Biochemist: The target is a DUF302 domain-containing protein from the Terrabacteria group.

Target sequence: MFHYTVSTTKSLDEAIAALGGALKERSFGVLWELDMASKLHEKGVDYNGSFRVLEVCNPKVAKEVLEHNDLAGYFLPCKIVVYTDKNGSNQIGLTNPTALMSLVGDEKLSAIATDIEKTLKEAIDAAR

Starting minibinder: DEDEEFDRIMEKIERLAKKKGFSPAVIISLLQLGILAYFLIDGGMSADDIVKILRFYLDEMSKKFGVSEDELFDIFDDAGLFDFLEKLDQ

Predicted structure:
Amino acid sequence: MFHYTVSTTKSLDEAIAALGGALKERSFGVLWELDMASKLHEKGVDYNGSFRVLEVCNPKVAKEVLEHNDLAGYFLPCKIVVYTDKNGSNQIGLTNPTALMSLVGDEKLSAIATDIEKTLKEAIDAAR
Amino acid sequence: DEDEEFDRIMEKIERLAKKKGFSPAVIISLLQLGILAYFLIDGGMSADDIVKILRFYLDEMSKKFGVSEDELFDIFDDAGLFDFLEKLDQ
Repeated sequence: MFHYTVSTTKSLDEAIAALGGALKERSFGVLWELDMASKLHEKGVDYNGSFRVLEVCNPKVAKEVLEHNDLAGYFLPCKIVVYTDKNGSNQIGLTNPTALMSLVGDEKLSAIATDIEKTLKEAIDAAR
Repeated sequence: DEDEEFDRIMEKIERLAKKKGFSPAVIISLLQLGILAYFLIDGGMSADDIVKILRFYLDEMSKKFGVSEDELFDIFDDAGLFDFLEKLDQ
């Protein structure tokens, strides 16, 4: 499974705020937030939907992973999306680190990716 | 189901990219773009606009990794990603 996605009755801003708090409790921070509509308008694509991308990181885990294997940098920081779907339902989605990590072929990275994914799913479940 | 079909497409992207000899870094980037496309179609973006977005990101990958943009695009097409997006796009 390449993603983990749950619905929420919160507004997107409320979901992002709750997620930020849940991540902070688990030693993750939001490094970056992207408004997809704004980004696409810069590229000449007219998209008026509500779609936010959060890049999240635990700095200690990131340091450990990158010191072990530089290739880990290609799937860090982890990404969480917060968006309104075509039915008007708000969604929180995760790109599953374990699905990407298998390509590196590193057992320690696979174990760390499993722990990251569990922690991020718990934060998402708490925020929804 | 849509998640099962998507997972099969993603596995095919990985397989085709490995067969072409692309590095793990390129393959990871392709899979991230496929996942983004799946979120974007669920978020109400048209399949045509998603293809334009993927072209922009594949152009950036081509410059970053020194690989052919058209080969990367053909992997998505051959795996059935674009047909899948059109199916989900009403």

Structural biologist: All the structures and binding effects here are computed, not measured.

Biochemist: Would editing the binder with L40F, I41L and F65K mature its affinity?

Structural biologist: No, predicted affinity stays flat, so the starting design remains the baseline. In helix 2, Phe40 meets target Met36 and Phe51 as leucine does, and position 41 still only grazes target Lys86. In helix 3, Lys65 largely gives up target Tyr74.

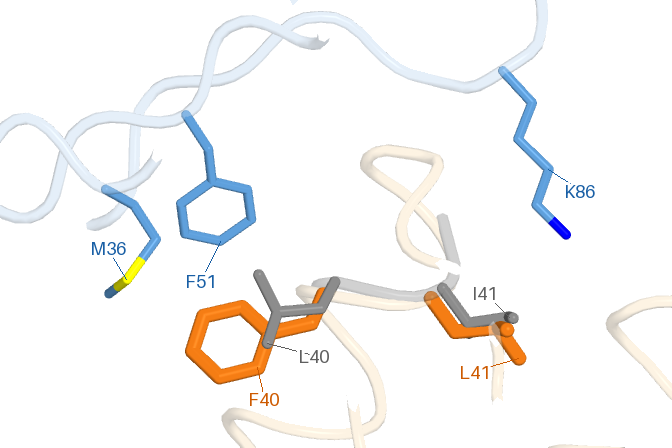
L40F and I41L near target Met36, Phe51 and Lys86, with old side chains gray, new ones orange and target residues blue. These views use one predicted model apiece and draw its polar contacts as dashes; the description keeps to bonds found in a majority of the models.

Biochemist: What is the expected outcome of D42K?

Structural biologist: Likely comparable to the baseline, so it isn't kept. Lysine removes a like-charge pairing with target Asp85 but loses the hydrogen bond to target Tyr83, and the two may cancel.

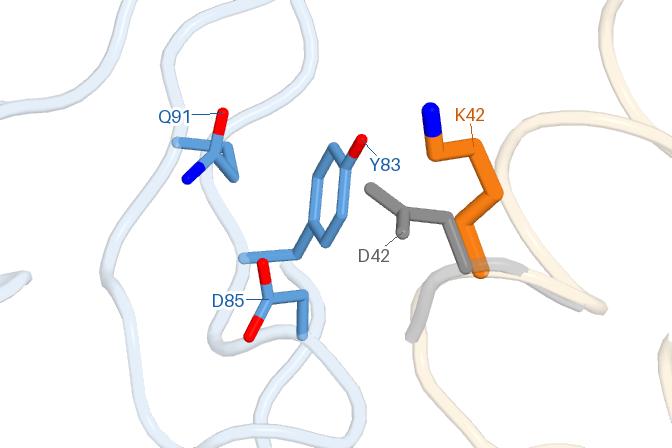
D42K with target Tyr83, Asp85 and Gln91.

Biochemist: If the binder carried I35K, would binding get stronger?

Structural biologist: No, it is predicted to weaken sharply, and no reliable pose emerges. Ile35, in helix 2, rests against target Phe2 and Thr95, where burying a charge is probably costly.

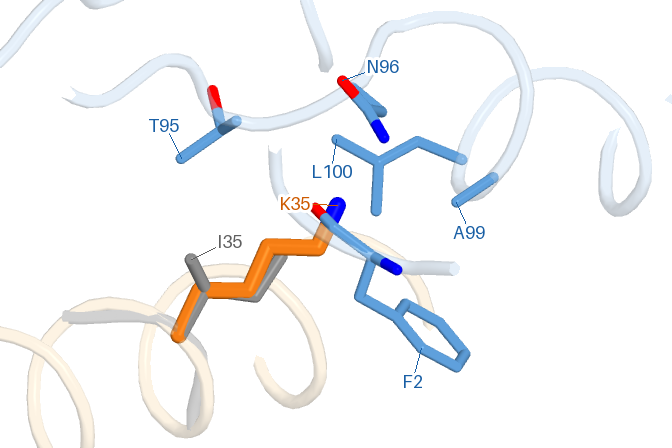
I35K laid onto the earlier pose, with target Phe2, Thr95 and Leu100.

Biochemist: Is the variant with D3E, E14G, F39I and L40I an improvement?

Structural biologist: No, it's a predicted setback. Binder position 3 loses its hydrogen bond to target His3, and Gly14 leaves target Leu103. Ile39 cannot reach target Phe51, Val81 and Tyr83 as the ring does, Ile40 exchanges target Met36 for Tyr83, and the pose shifts. No single edit can be blamed.

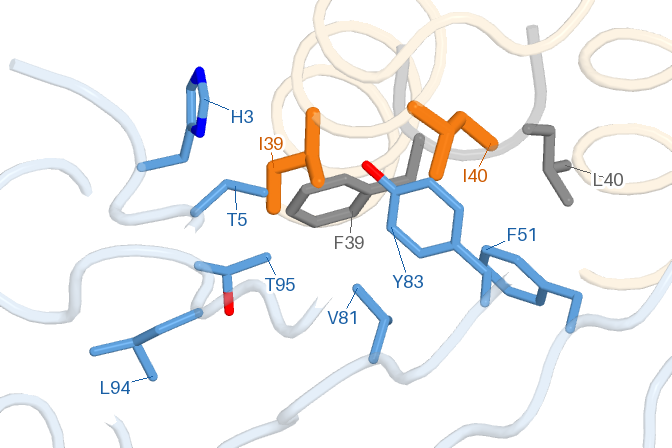
F39I and L40I with target His3, Phe51, Val81 and Tyr83.

Biochemist: Would D7M, E14Y, F39Y and L88Q together be preferred over the baseline?

Structural biologist: No, neither is predicted to bind better. Tyr39 keeps a ring against the target's strands and hydrogen-bonds to its Thr5 and Leu94 backbone. Met7 and Tyr14 touch target Leu103, but binder Ile27 and Ile28 let go of it, so this looks like a trade.

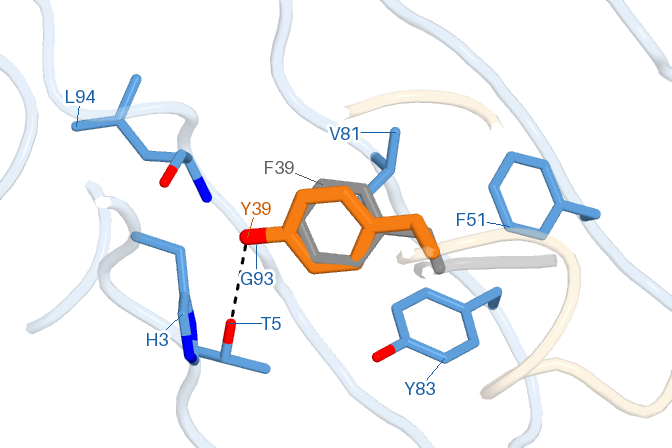
F39Y with target Thr5, Phe51, Tyr83 and Leu94.

Biochemist: How does F56W look for binding?

Structural biologist: Promising: predicted binding improves, and this becomes the baseline. Both rings lie against target Lys43 from helix 3. Tryptophan may cover more of the lysine's hydrocarbon stem, though the contacts alone don't explain the gain.

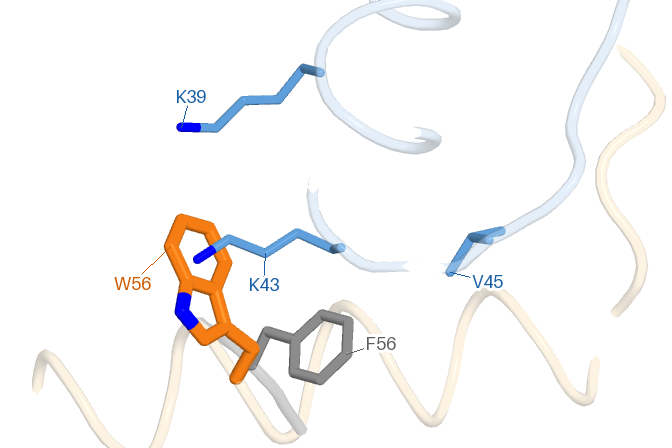
F56W with target Lys39, Lys43 and Val45.

Biochemist: Would E14D, L40M, D42F and I53V count as affinity-maturing?

Structural biologist: No, computed affinity is level, so the baseline stands. Phe42 escapes the repulsion from target Asp85 but loses target Tyr83. Met40 drops target Met36, and the shorter Val53 hardly reaches target Leu40. Binder Leu36 gains target Phe51, perhaps compensating.

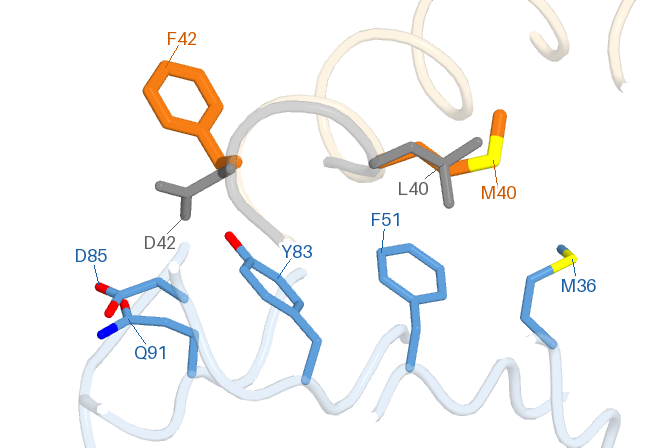
D42F and L40M with target Met36, Phe51, Tyr83 and Asp85.

Biochemist: What should we expect from K18E, Y38E, F39L and L40M?

Structural biologist: Likely impaired binding. Glu18 has no stable partner, Glu38 only brushes target His3, Leu39 loses target Tyr83, and Met40 again loses target Met36. Removing neighbouring aromatic rings plausibly thins the packing over the target's strands.

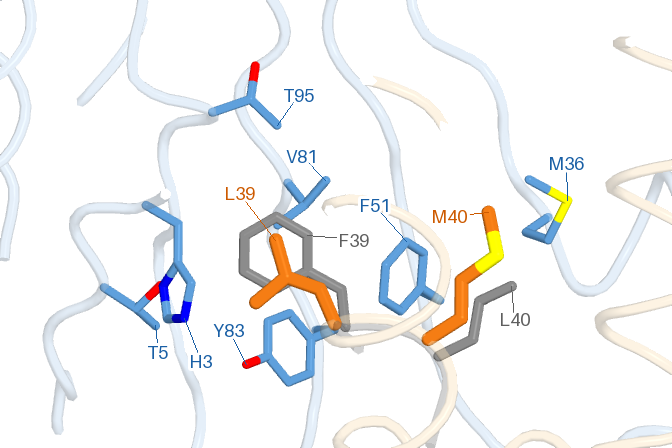
F39L and L40M with target His3, Met36, Phe51 and Tyr83.

Biochemist: Would E11L, Q32L and D42P strengthen binding?

Structural biologist: No, it is predicted to weaken greatly, despite a new salt bridge from binder Asp89 to target Lys86. Leu11 keeps target Phe2, but Leu32 cannot hydrogen-bond to the backbone of target Tyr74. Pro42 loses the hydrogen bond to target Tyr83 and may strain helix 2. Lysine and phenylalanine lose that bond harmlessly, so I suspect the strain or Leu32.

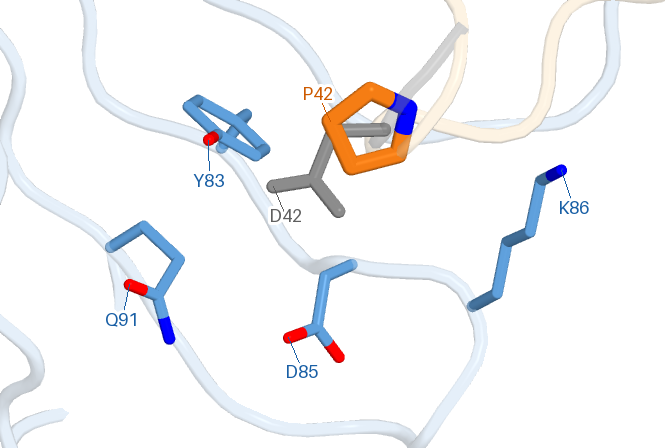
D42P with target Tyr83, Asp85 and Lys86.

Biochemist: Do M10K, Q32E and G43A improve on the baseline?

Structural biologist: Yes, a predicted improvement, and all three carry forward. Lys10, in helix 1, keeps target Phe2 and adds Ala99. Glu32 trades its hydrogen bond to the target's Tyr74 backbone for a salt bridge with Lys79. Position 43 gives up a backbone hydrogen bond to target Tyr47, while its new methyl nestles against target Phe51 and Tyr83. Any of these could contribute.

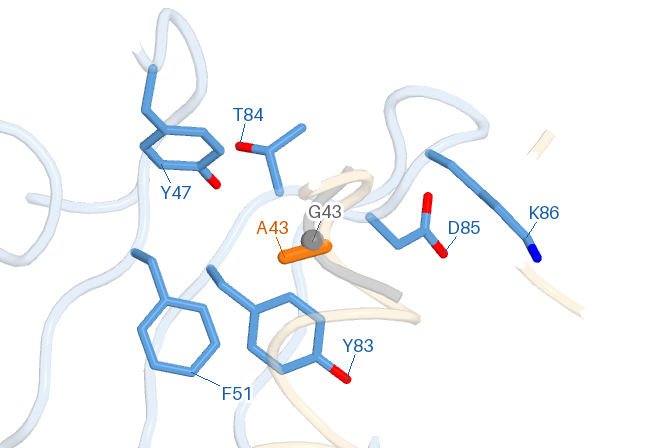
G43A with target Tyr47, Phe51 and Tyr83.

Biochemist: Would F39H be preferred for engaging the target?

Structural biologist: No, the predictions favor neither, so Phe39 stays. Histidine holds target Phe51, Val81 and Tyr83, losing His3 and Gly93 but hydrogen-bonding to Thr5. A polar ring seems acceptable here.

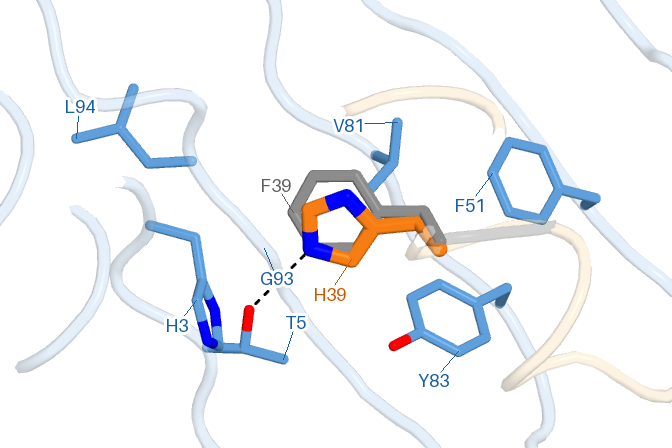
F39H with target Thr5, Phe51, Val81 and Tyr83.

Biochemist: How do D3M, D7F, I27L and I35G look?

Structural biologist: Poor; predicted binding deteriorates badly, with no trustworthy pose. In the baseline, Asp3 and Asp7 meet the target's N-terminus, and Ile27 its Leu103. Glycine strips away the Ile35 side chain and may loosen the helix. The I35K result makes that position my suspect, though it isn't isolated here.

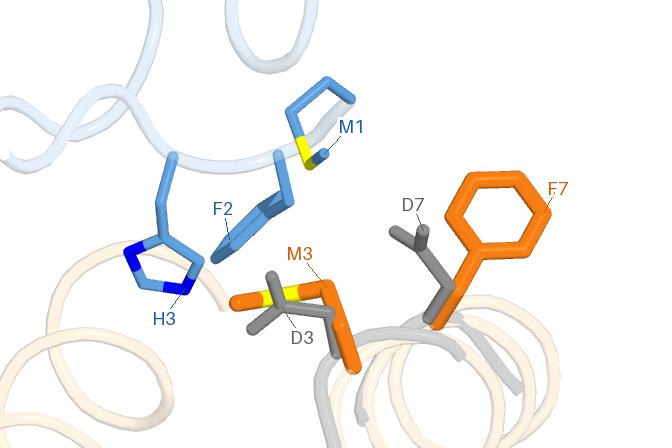
D3M and D7F with target Met1, Phe2 and His3.

Biochemist: Would D42K mature affinity on the present baseline?

Structural biologist: No, predicted affinity again stays flat, and Asp42 remains. The same trade occurs at target Tyr83 and Asp85. New hydrogen bonds from binder Tyr38 and Leu88 to target His3 and Lys86 bring no evident benefit.

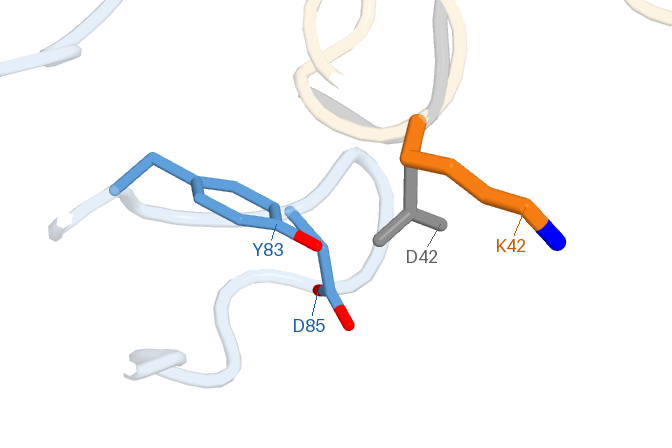
D42K with target Tyr83 and Asp85.

Biochemist: What is expected of K10E, E32Q, A43G and W56F?

Structural biologist: Likely much weaker binding. Glu10 leaves target Phe2 and Ala99. The reversions at 32 and 43 restore the old hydrogen bonds but sacrifice the salt bridge and methyl packing. Phe56 touches target Lys39 and Lys43, but loses the target's Leu40 and Val45, which tryptophan reaches in this baseline. That supports the earlier gains as a group.

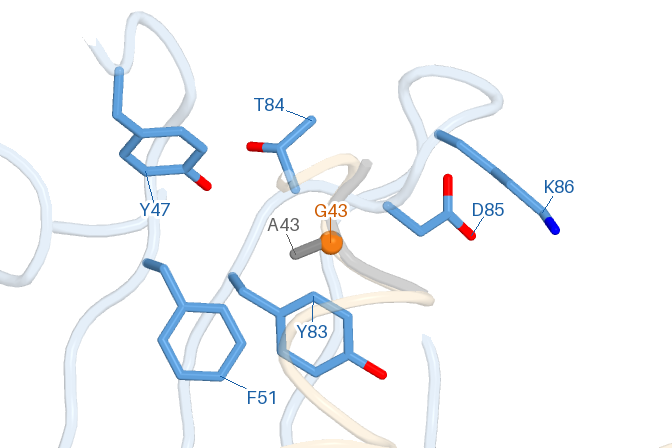
A43G with target Tyr47, Phe51 and Tyr83.

Biochemist: With F65S, would binding get stronger?

Structural biologist: No, it is expected to stay about the same, so the baseline holds. Serine abandons target Tyr74. Together with the earlier lysine, that suggests this contact is dispensable.

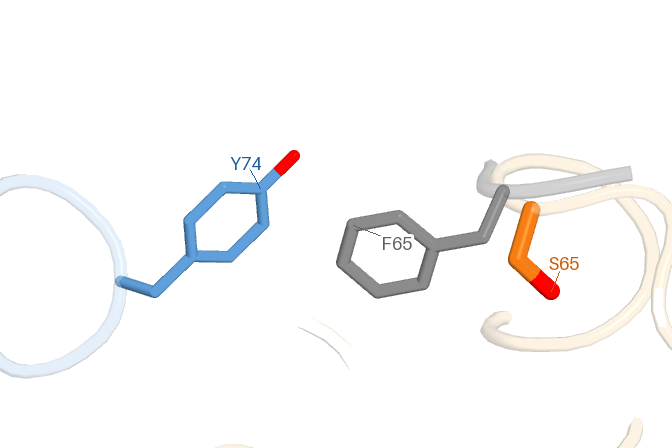
F65S with target Tyr74.

Biochemist: Are F6T, D7E and L31I an improvement?

Structural biologist: No, they're predicted to be a large setback. Thr6 still touches target Phe2, Glu7 hydrogen-bonds to its backbone, and Ile31 keeps target Leu100 and Leu103. Binder Lys10 and Asp3 lose packing against target Phe2 and His3, but the contacts hardly explain such a drop. Beta-branched residues may suit these helices poorly.

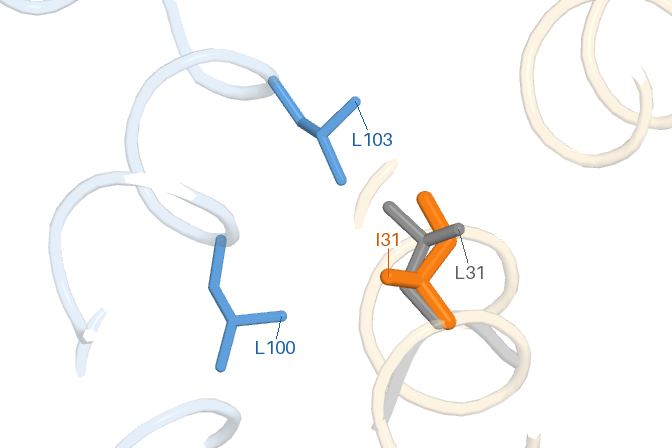
L31I with target Leu100 and Leu103.

Biochemist: Would F39H, D42K, M45L and L88V together be preferred?

Structural biologist: Yes, this variant is predicted to bind better and becomes the baseline. His39 now hydrogen-bonds to target Tyr83, perhaps replacing the bond lost at 42, while lysine removes the repulsion from target Asp85. Leu45, in a loop, keeps target Tyr47 but loses the target's Leu40, and Val88 makes a backbone hydrogen bond to target Lys86. F39H and D42K are each neutral alone, so the gain may come from their pairing or from the other edits.

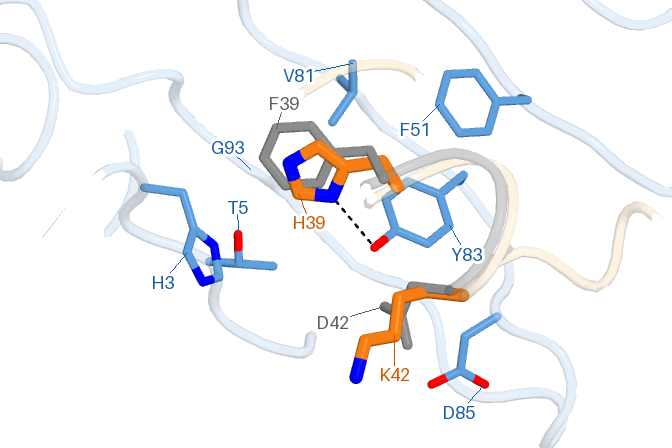
F39H and D42K with target Phe51, Val81, Tyr83 and Asp85.

Biochemist: Which design is best overall?

Structural biologist: That one. It has a confidently modelled interface and is predicted to bind far better than the start, carrying M10K, Q32E, F39H, D42K, G43A, M45L, F56W and L88V.

Final sequence: DEDEEFDRIKEKIERLAKKKGFSPAVIISLLELGILAYHLIKAGLSADDIVKILRWYLDEMSKKFGVSEDELFDIFDDAGLFDFLEKVDQ

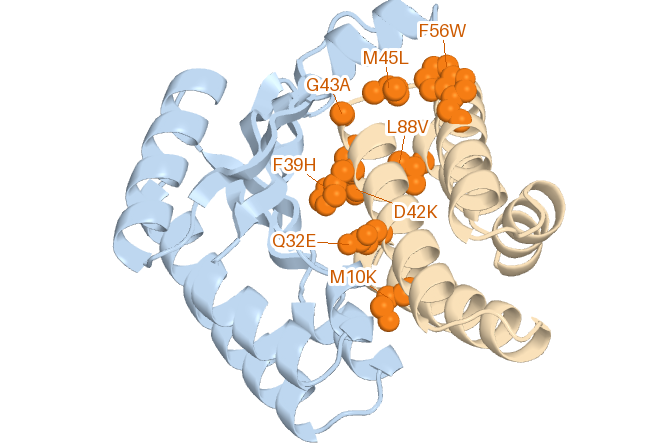
The whole final complex, with the target pale blue, the binder pale orange and side chains that differ from the start as orange spheres.

Biochemist: What does this target want from a binder?

Structural biologist: The predictions favor a largely hydrophobic face on helix 2, with binder Ile27, Ile28 and Leu31 against the target's helical patch around Leu103, and Ile35 against its Phe2. Position 39 suits a ring over the target's strands, whether phenylalanine, tyrosine or histidine, and 56 prefers tryptophan beside target Lys43.

They also favor Lys10, Glu32 and Ala43 as a set, supplying packing near target Phe2, an acid for Lys79 and a methyl against Phe51 and Tyr83. Binder position 65 is permissive, and 42 accepts either charge.

They argue against lysine at 35 and, less certainly because the edits come bundled, against glycine there, proline at 42, aliphatic residues at 39, and losing Gln32's or Glu32's polar group or the Phe6 and Leu31 pair.